Substitutions in a minibinder against UPF0250 protein ARC20_12180

The target is the UPF0250 protein ARC20_12180, modelled with this sequence: MEIKSDNPDHGFQFPGTFELSAMGTADKGLETELPRLLTDSGVEVLEERISWRHSSNGKYVSVRIGFRAESREQYDAAHAALRDHPEVKWTL

The site lies mostly on the target's beta strands, with a few loop residues at its edge. The binder is a 64-residue helical miniprotein, and its starting sequence is: NNNLAGMTPAERKELEMLRLFAKLEDKEEELKKAIANGSSIAKIKRVLLQIIITKIKMRAVAAQ

Structure prediction before any mutation:
Amino acid sequence: MEIKSDNPDHGFQFPGTFELSAMGTADKGLETELPRLLTDSGVEVLEERISWRHSSNGKYVSVRIGFRAESREQYDAAHAALRDHPEVKWTL
Amino acid sequence: NNNLAGMTPAERKELEMLRLFAKLEDKEEELKKAIANGSSIAKIKRVLLQIIITKIKMRAVAAQ
Repeated sequence: MEIKSDNPDHGFQFPGTFELSAMGTADKGLETELPRLLTDSGVEVLEERISWRHSSNGKYVSVRIGFRAESREQYDAAHAALRDHPEVKWTL
Repeated sequence: NNNLAGMTPAERKELEMLRLFAKLEDKEEELKKAIANGSSIAKIKRVLLQIIITKIKMRAVAAQ
């Protein structure tokens, strides 16, 4: 179910700036690997919009990455690269 | 964004999802250990219920 919005392409105007988060096991280097993975998928990662936080018990990490995409295809490829990574269990 | 005390709705959603994700993964591991250790049916059902509830909450947060 999509979040309530009158615009079915909510936030999707291209070119534009977007953000994705990926969650997985801590101490696997995801915070370094995932921004590079997005760059390799074709989007322009914004280094000032890379951050991460650990779960309260320290076992898990959420890596948040801001990036520019020129098209919906680039955005979808970036999202798929994160989703398909074997150490990424959830994307947001 | 340096507004940790005044997190945006998107940041609150991400933090809540991370909390639920961590709980889910810990409960999945707890279930695996309970089965491997031959724990009681009551314990296994309790952990499984907690997993189901956590997944429902994660779907609700994702839909916000």

All structures and binding outcomes described here come from computational prediction, and none is measured.

At the start, the binder's first helix lies across target M23, Y60, W90 and L92, beside a polar patch formed by target S21, S62 and R64. Its second helix reaches target W90. Each design is compared with the baseline, meaning the best design so far, and substitutions carry forward only when a design becomes the new baseline.

The first design changes E to K at position 28, in the first helix, where the glutamate has no lasting contact with the target. Relative to the starting design, the substitution makes the predicted interaction stronger. The lysine has no lasting contact either, so the contacts do not explain the gain. K28 enters the baseline.

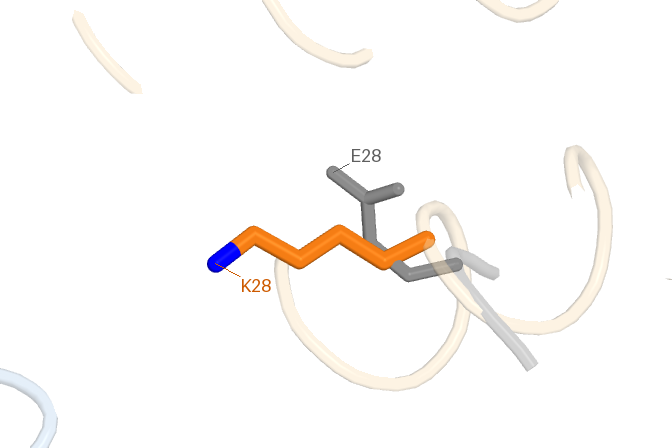
E to K at position 28, with the old side chain gray and the new one orange; target residues, blue in the close-ups, are too distant to appear here. Only one of the repeated predictions is pictured each time, with dashes for its possible hydrogen bonds; only those that persist from model to model count as bonds in the text.

Next is L to S at position 18, where the leucine rests against target M23, R53, H54, S55 and S62. This binder is predicted to engage the target far less tightly than the baseline does. Serine only grazes target M23 and W90, the binder shifts, and its M17 and F21 lose some packing. A small polar side chain probably cannot fill the leucine's space.

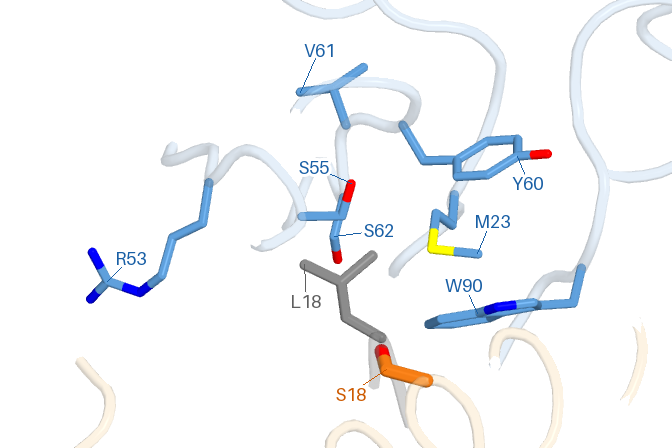
L to S at position 18, with target residues including M23, R53, S62 and W90.

Another design puts L to Q at position 18, replacing the same leucine over the target strands. The predicted consequence for complex formation is a large loss. Glutamine lies against target W90 instead, and the binder shifts with the same losses. Since glutamine is near leucine in size, the position likely needs nonpolar character as well as bulk.

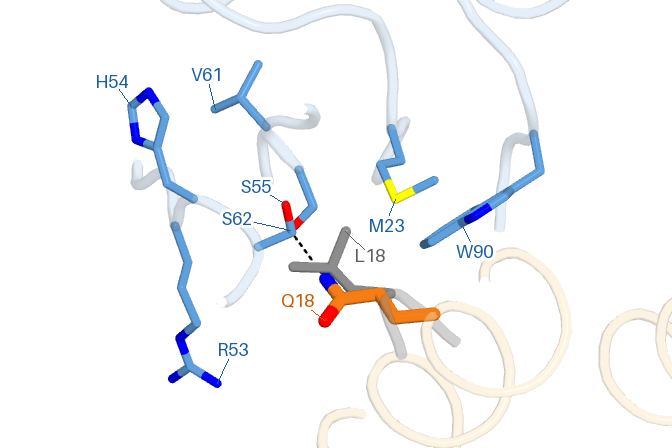
L to Q at position 18, near target M23, R53, H54 and W90.

Two substitutions come together, E to K at position 14 and M to V at position 58. Binder E14 hydrogen-bonds to target S21 and S62 and forms a salt bridge with R64, while binder M58 leans on target W90. The pair makes the modelled interaction far weaker than the baseline's. No reliable bound arrangement emerges. Repulsion between the lysine and target R64 is plausible, but neither substitution is tested alone.

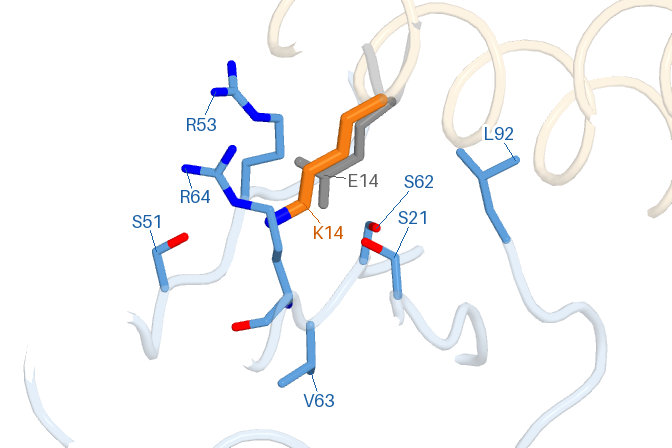
E to K at position 14, overlaid on the baseline pose, with target S21, R53, S62 and R64.

In the second helix, A to L at position 62 replaces an alanine that just brushes target L92. The resulting binder is expected to hold the target less tightly than the baseline. Leucine makes only glancing contact with target W90 and L92, and binder K13 loses its packing on L92. The added bulk seems to displace more than it contributes.

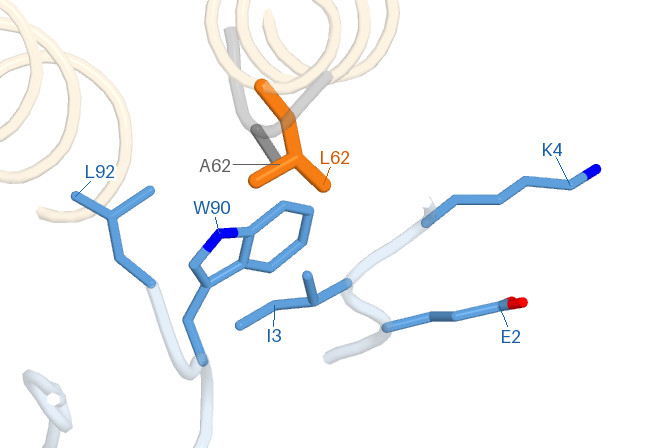
A to L at position 62, with target K4, W90 and L92.

E to K at position 25 reverses the charge of a residue lying against target Y60. For complex formation, the computed result is a large loss. The binder cannot be placed with confidence, so new contacts are unknown. Target K89 is nearby and may repel an added positive charge.

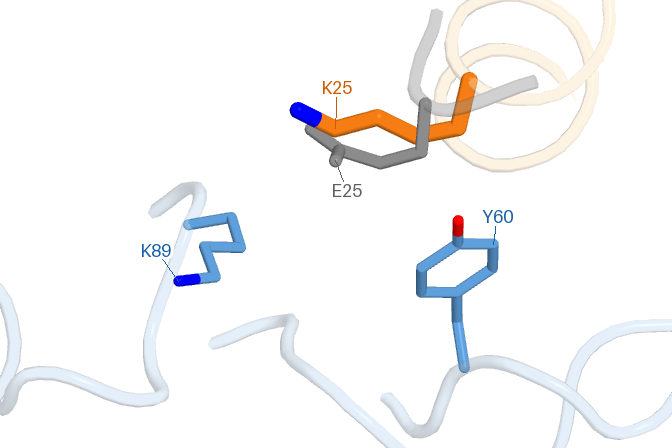
E to K at position 25, with target Y60 and K89.

E to D at position 14 shortens the side chain that links target S21, S62 and R64. Relative to the baseline, this weakens the predicted interaction. Aspartate keeps the S21 hydrogen bond and the R64 salt bridge but loses the S62 bond and the packing. Charge alone appears insufficient without reach.

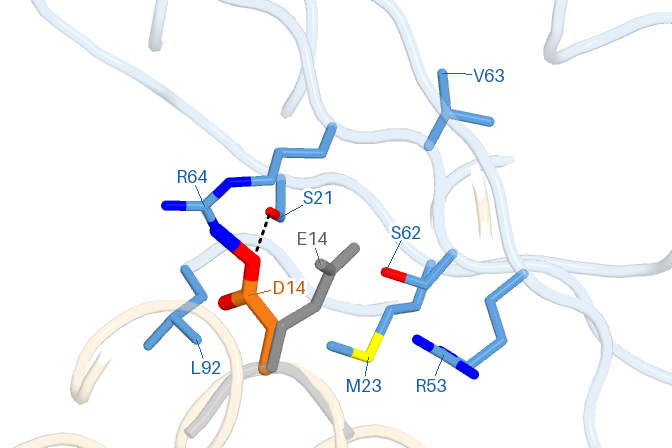
E to D at position 14, with target S21, S62 and R64.

The next design combines E to M at position 14 with L to M at position 18, replacing the glutamate at the polar patch and the leucine over target M23. It is predicted to engage the target about as tightly as the baseline, which stays. In a shifted pose, binder M14 contacts target S21, A22, M23, S62, W90 and L92, and binder M18 contacts target M23, S55, Y60, V61 and S62. New nonpolar packing may offset the lost polar bonds.

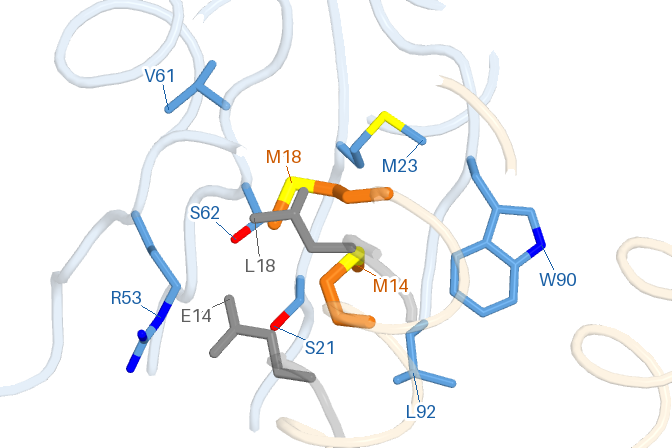
E to M at position 14 and L to M at position 18, with target S21, M23, S62 and W90.

E to Y at position 14 comes with I to E at position 56. The glutamate bonds to the polar patch, whereas the isoleucine has no persistent target contact. The modelled effect on complex formation is a loss. Tyrosine lies against target S21, S62 and R64 and hydrogen-bonds to S62, while binder E56 stays off the target. The missing salt bridge or a disturbed second helix could be responsible.

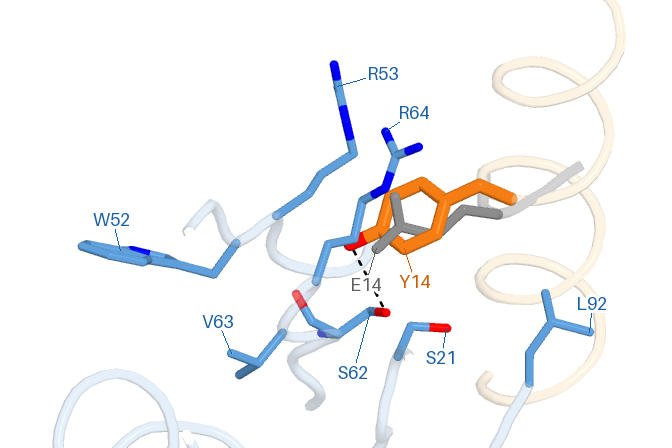
E to Y at position 14, with target S21, R53, S62 and R64.

L to Y at position 15 changes a residue that sits against target R53. The predicted interaction is neither clearly stronger nor weaker than the baseline's, and the leucine stays. Tyrosine meets the same arginine and finds no further partner, so its ring apparently adds little.

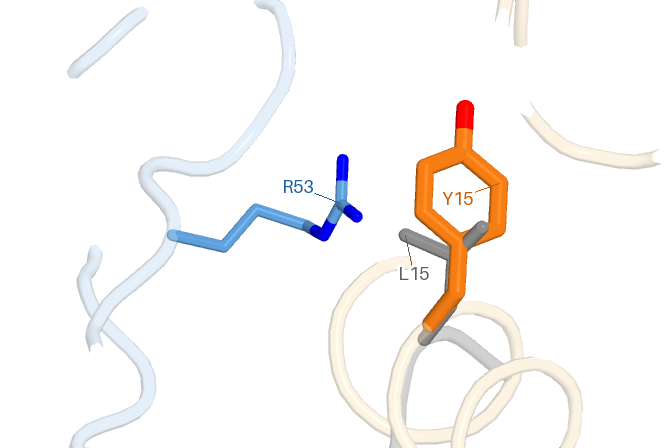
L to Y at position 15, with target R53.

E to Q at position 14 removes the charge that pairs with target R64. This binder is computed to engage the target less tightly than the baseline. Glutamine hydrogen-bonds to target S21 and R64, but the salt bridge and the S62 bond are gone. It probably offers too little extra packing to compensate.

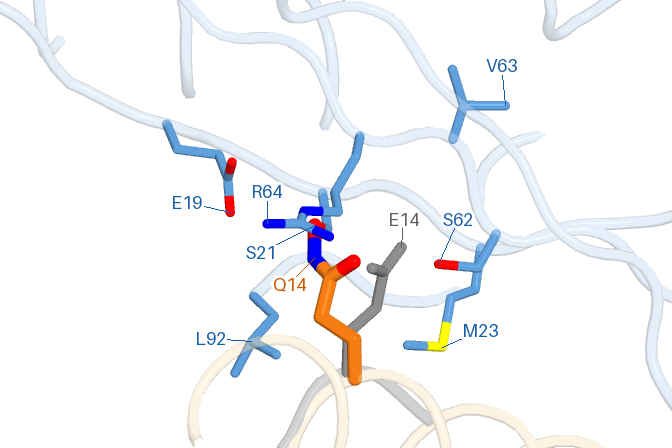
E to Q at position 14, with target S21, S62 and R64.

L to F at position 18 puts a ring where leucine meets target M23, R53, H54, S55 and S62. The predicted consequence for complex formation is a gain. Phenylalanine keeps those partners and adds target Y60 and V61. Binder E14 trades its bond to target S21 for a salt bridge with R53, and binder D26 settles against target Y60. The broad nonpolar ring likely covers the strands more fully. F18 joins K28 in the baseline.

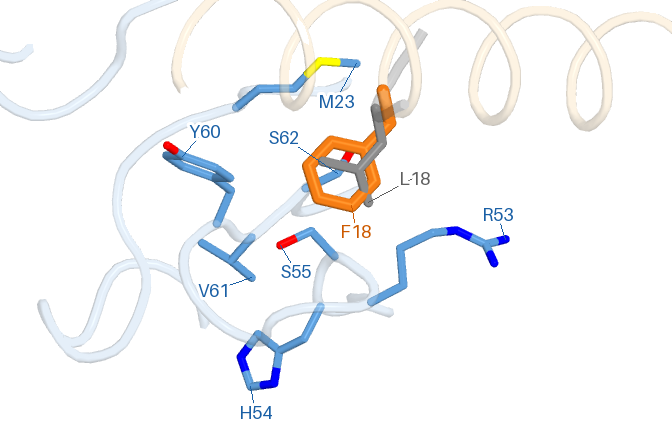
L to F at position 18, with target M23, R53, H54, S55, Y60, V61 and S62.

F to M at position 21 replaces the ring lodged among target M23, G24, Y60, K89 and W90. Relative to the updated baseline, the modelled interaction is far weaker. Methionine retains M23, Y60 and K89 but misses G24 and W90. A flat ring probably spans this area in a way that a slender, flexible chain cannot.

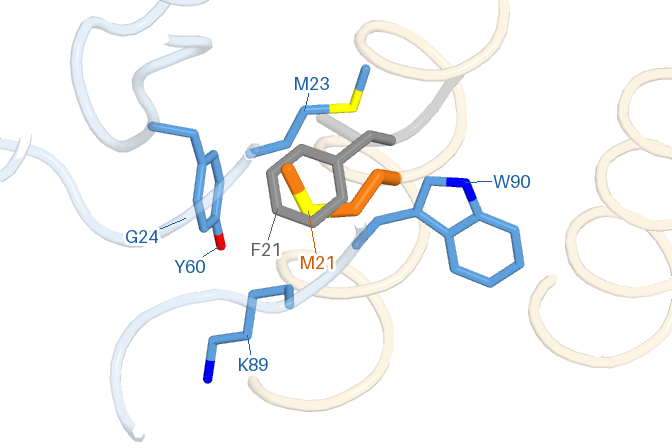
F to M at position 21, with target M23, G24, Y60, K89 and W90.

A to M at position 22 lengthens a binder side chain that abuts target Y60. The design is predicted to bind far less tightly than the baseline. The binder adopts a different pose, with the methionine against target M23, R53 and S62. This suggests the original arrangement has no room for a long side chain here.

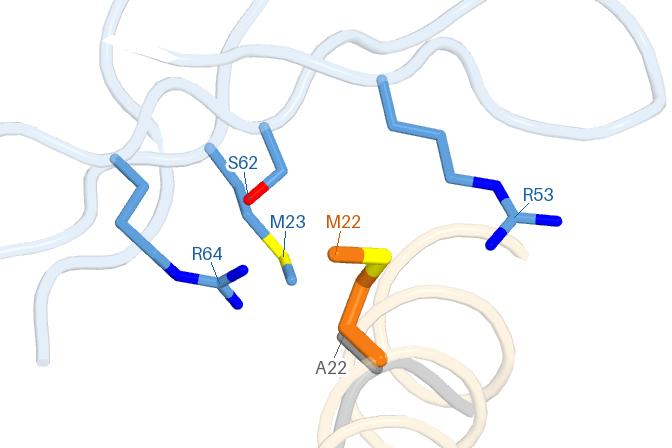
A to M at position 22, with the earlier binder overlaid on this design's pose beside target M23, R53, S62 and R64.

L to E at position 15 is paired with A to Q at position 62. The leucine rests on target R53, and the alanine scarcely reaches target L92. The computed effect on complex formation is a gain. Binder Q62 hydrogen-bonds to target W90 and the backbone of T91, binder E15 only skims target R53, and binder E14 gains contact with target L92. The new hydrogen bonds are a plausible reason, although neither substitution is isolated. Both pass into the baseline.

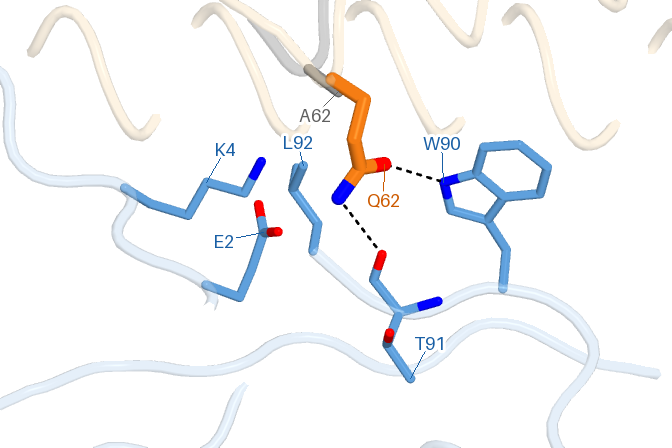
A to Q at position 62, with target W90, T91 and L92.

A to V at position 22 again replaces the alanine next to target Y60. The substitution leaves the predicted interaction about as strong as the baseline's, and is not kept. Valine touches target S55 as well as Y60, while binder D26 loses some contact with Y60. A compact branched side chain seems to fit, with no net benefit.

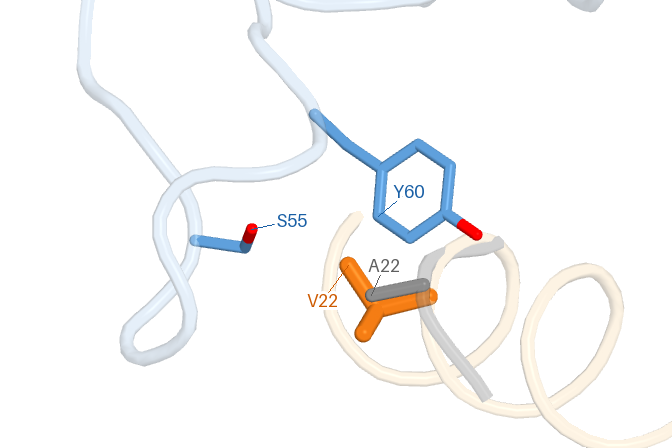
A to V at position 22, with target S55 and Y60.

K to Q at position 13 comes with F to A at position 21. The lysine lies on target L92, and the phenylalanine spans target M23, G24, Y60, K89 and W90. This binder is expected to engage the target far less tightly than the baseline. Glutamine keeps L92 and hydrogen-bonds to target K4, but alanine reaches only Y60 and W90. Losing the ring is a likely cause, given the methionine result at position 21, though the pair does not separate the two effects.

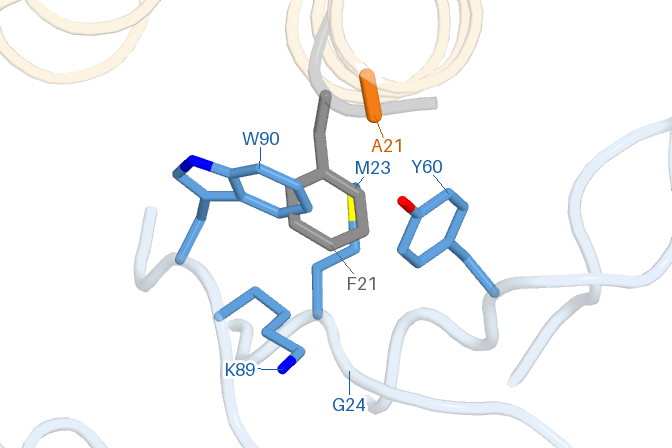
F to A at position 21, with target M23, G24, Y60, K89 and W90.

K to R at position 13 accompanies E to Y at position 14. Both old residues touch target L92, and the glutamate now also bonds to target R53 and S62 and rests on R64. The prediction for complex formation is essentially no difference, so the baseline stands. Arginine keeps L92, tyrosine contacts target S21, R64 and L92 and hydrogen-bonds to S62, and binder E15 takes over the salt bridge to target R53. That exchange may help explain why tyrosine is tolerated in this background.

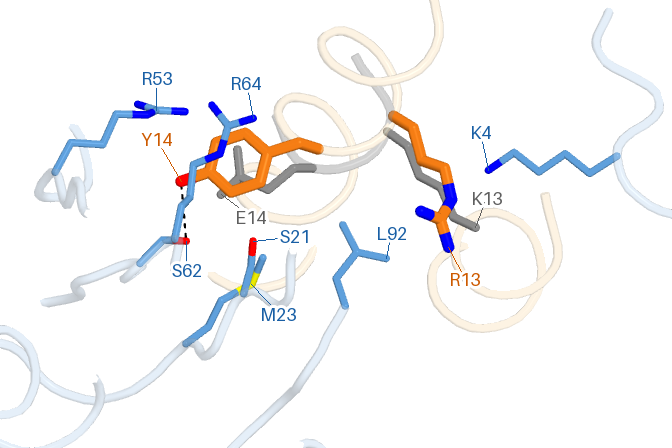
K to R at position 13 and E to Y at position 14, with target S21, R53, S62, R64 and L92.

F to S at position 18 removes the ring covering target M23, R53 to S55 and Y60 to S62. Relative to the baseline, the predicted interaction is far weaker. Serine again makes only faint contact with target M23 and W90, the binder shifts, and its E14 loses the salt bridge to target R53. The pose appears to depend on a sizeable nonpolar residue here.

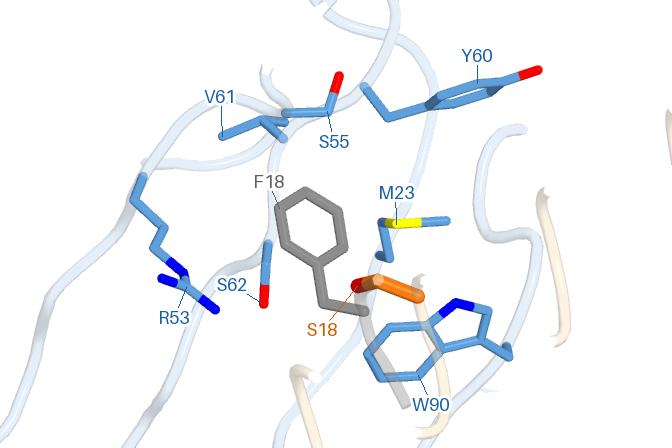
F to S at position 18, with target M23, R53, Y60 and W90.

The best design overall carries L to E at position 15, L to F at position 18, E to K at position 28 and A to Q at position 62. It is predicted to bind far better than the start, with a confidently modelled interface. Its sequence is: NNNLAGMTPAERKEEEMFRLFAKLEDKKEELKKAIANGSSIAKIKRVLLQIIITKIKMRAVQAQ

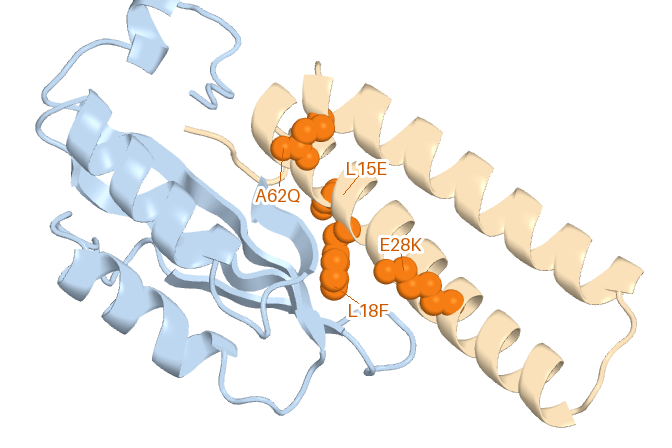
The whole final complex, with the target pale blue, the binder pale orange and the side chains that differ from the start as orange spheres.

The predictions favor a helix that lays two aromatic rings on the target strands. Binder position 18 does best with phenylalanine over target M23 and the neighboring strands, and poorly with serine or glutamine. Position 21 favors phenylalanine, reaching target G24 and W90. Beside them, position 22 is best kept as small as alanine or valine. At position 14, glutamate suits target S62 and the nearby arginines better than aspartate or glutamine, while methionine and tyrosine break even only in particular combinations.

Around that core, the predictions favor glutamine at position 62, bonded to target W90 and T91, together with glutamate at 15, and also lysine at 28 for reasons the contacts do not reveal. Binder M17 and M58 contact target W90, and binder D26 bonds to target N57, K59 and Y60, though none is varied alone. The predictions argue against leucine at position 62, a long side chain at 22, and lysine near the target's basic residues, at position 25 and probably at 14.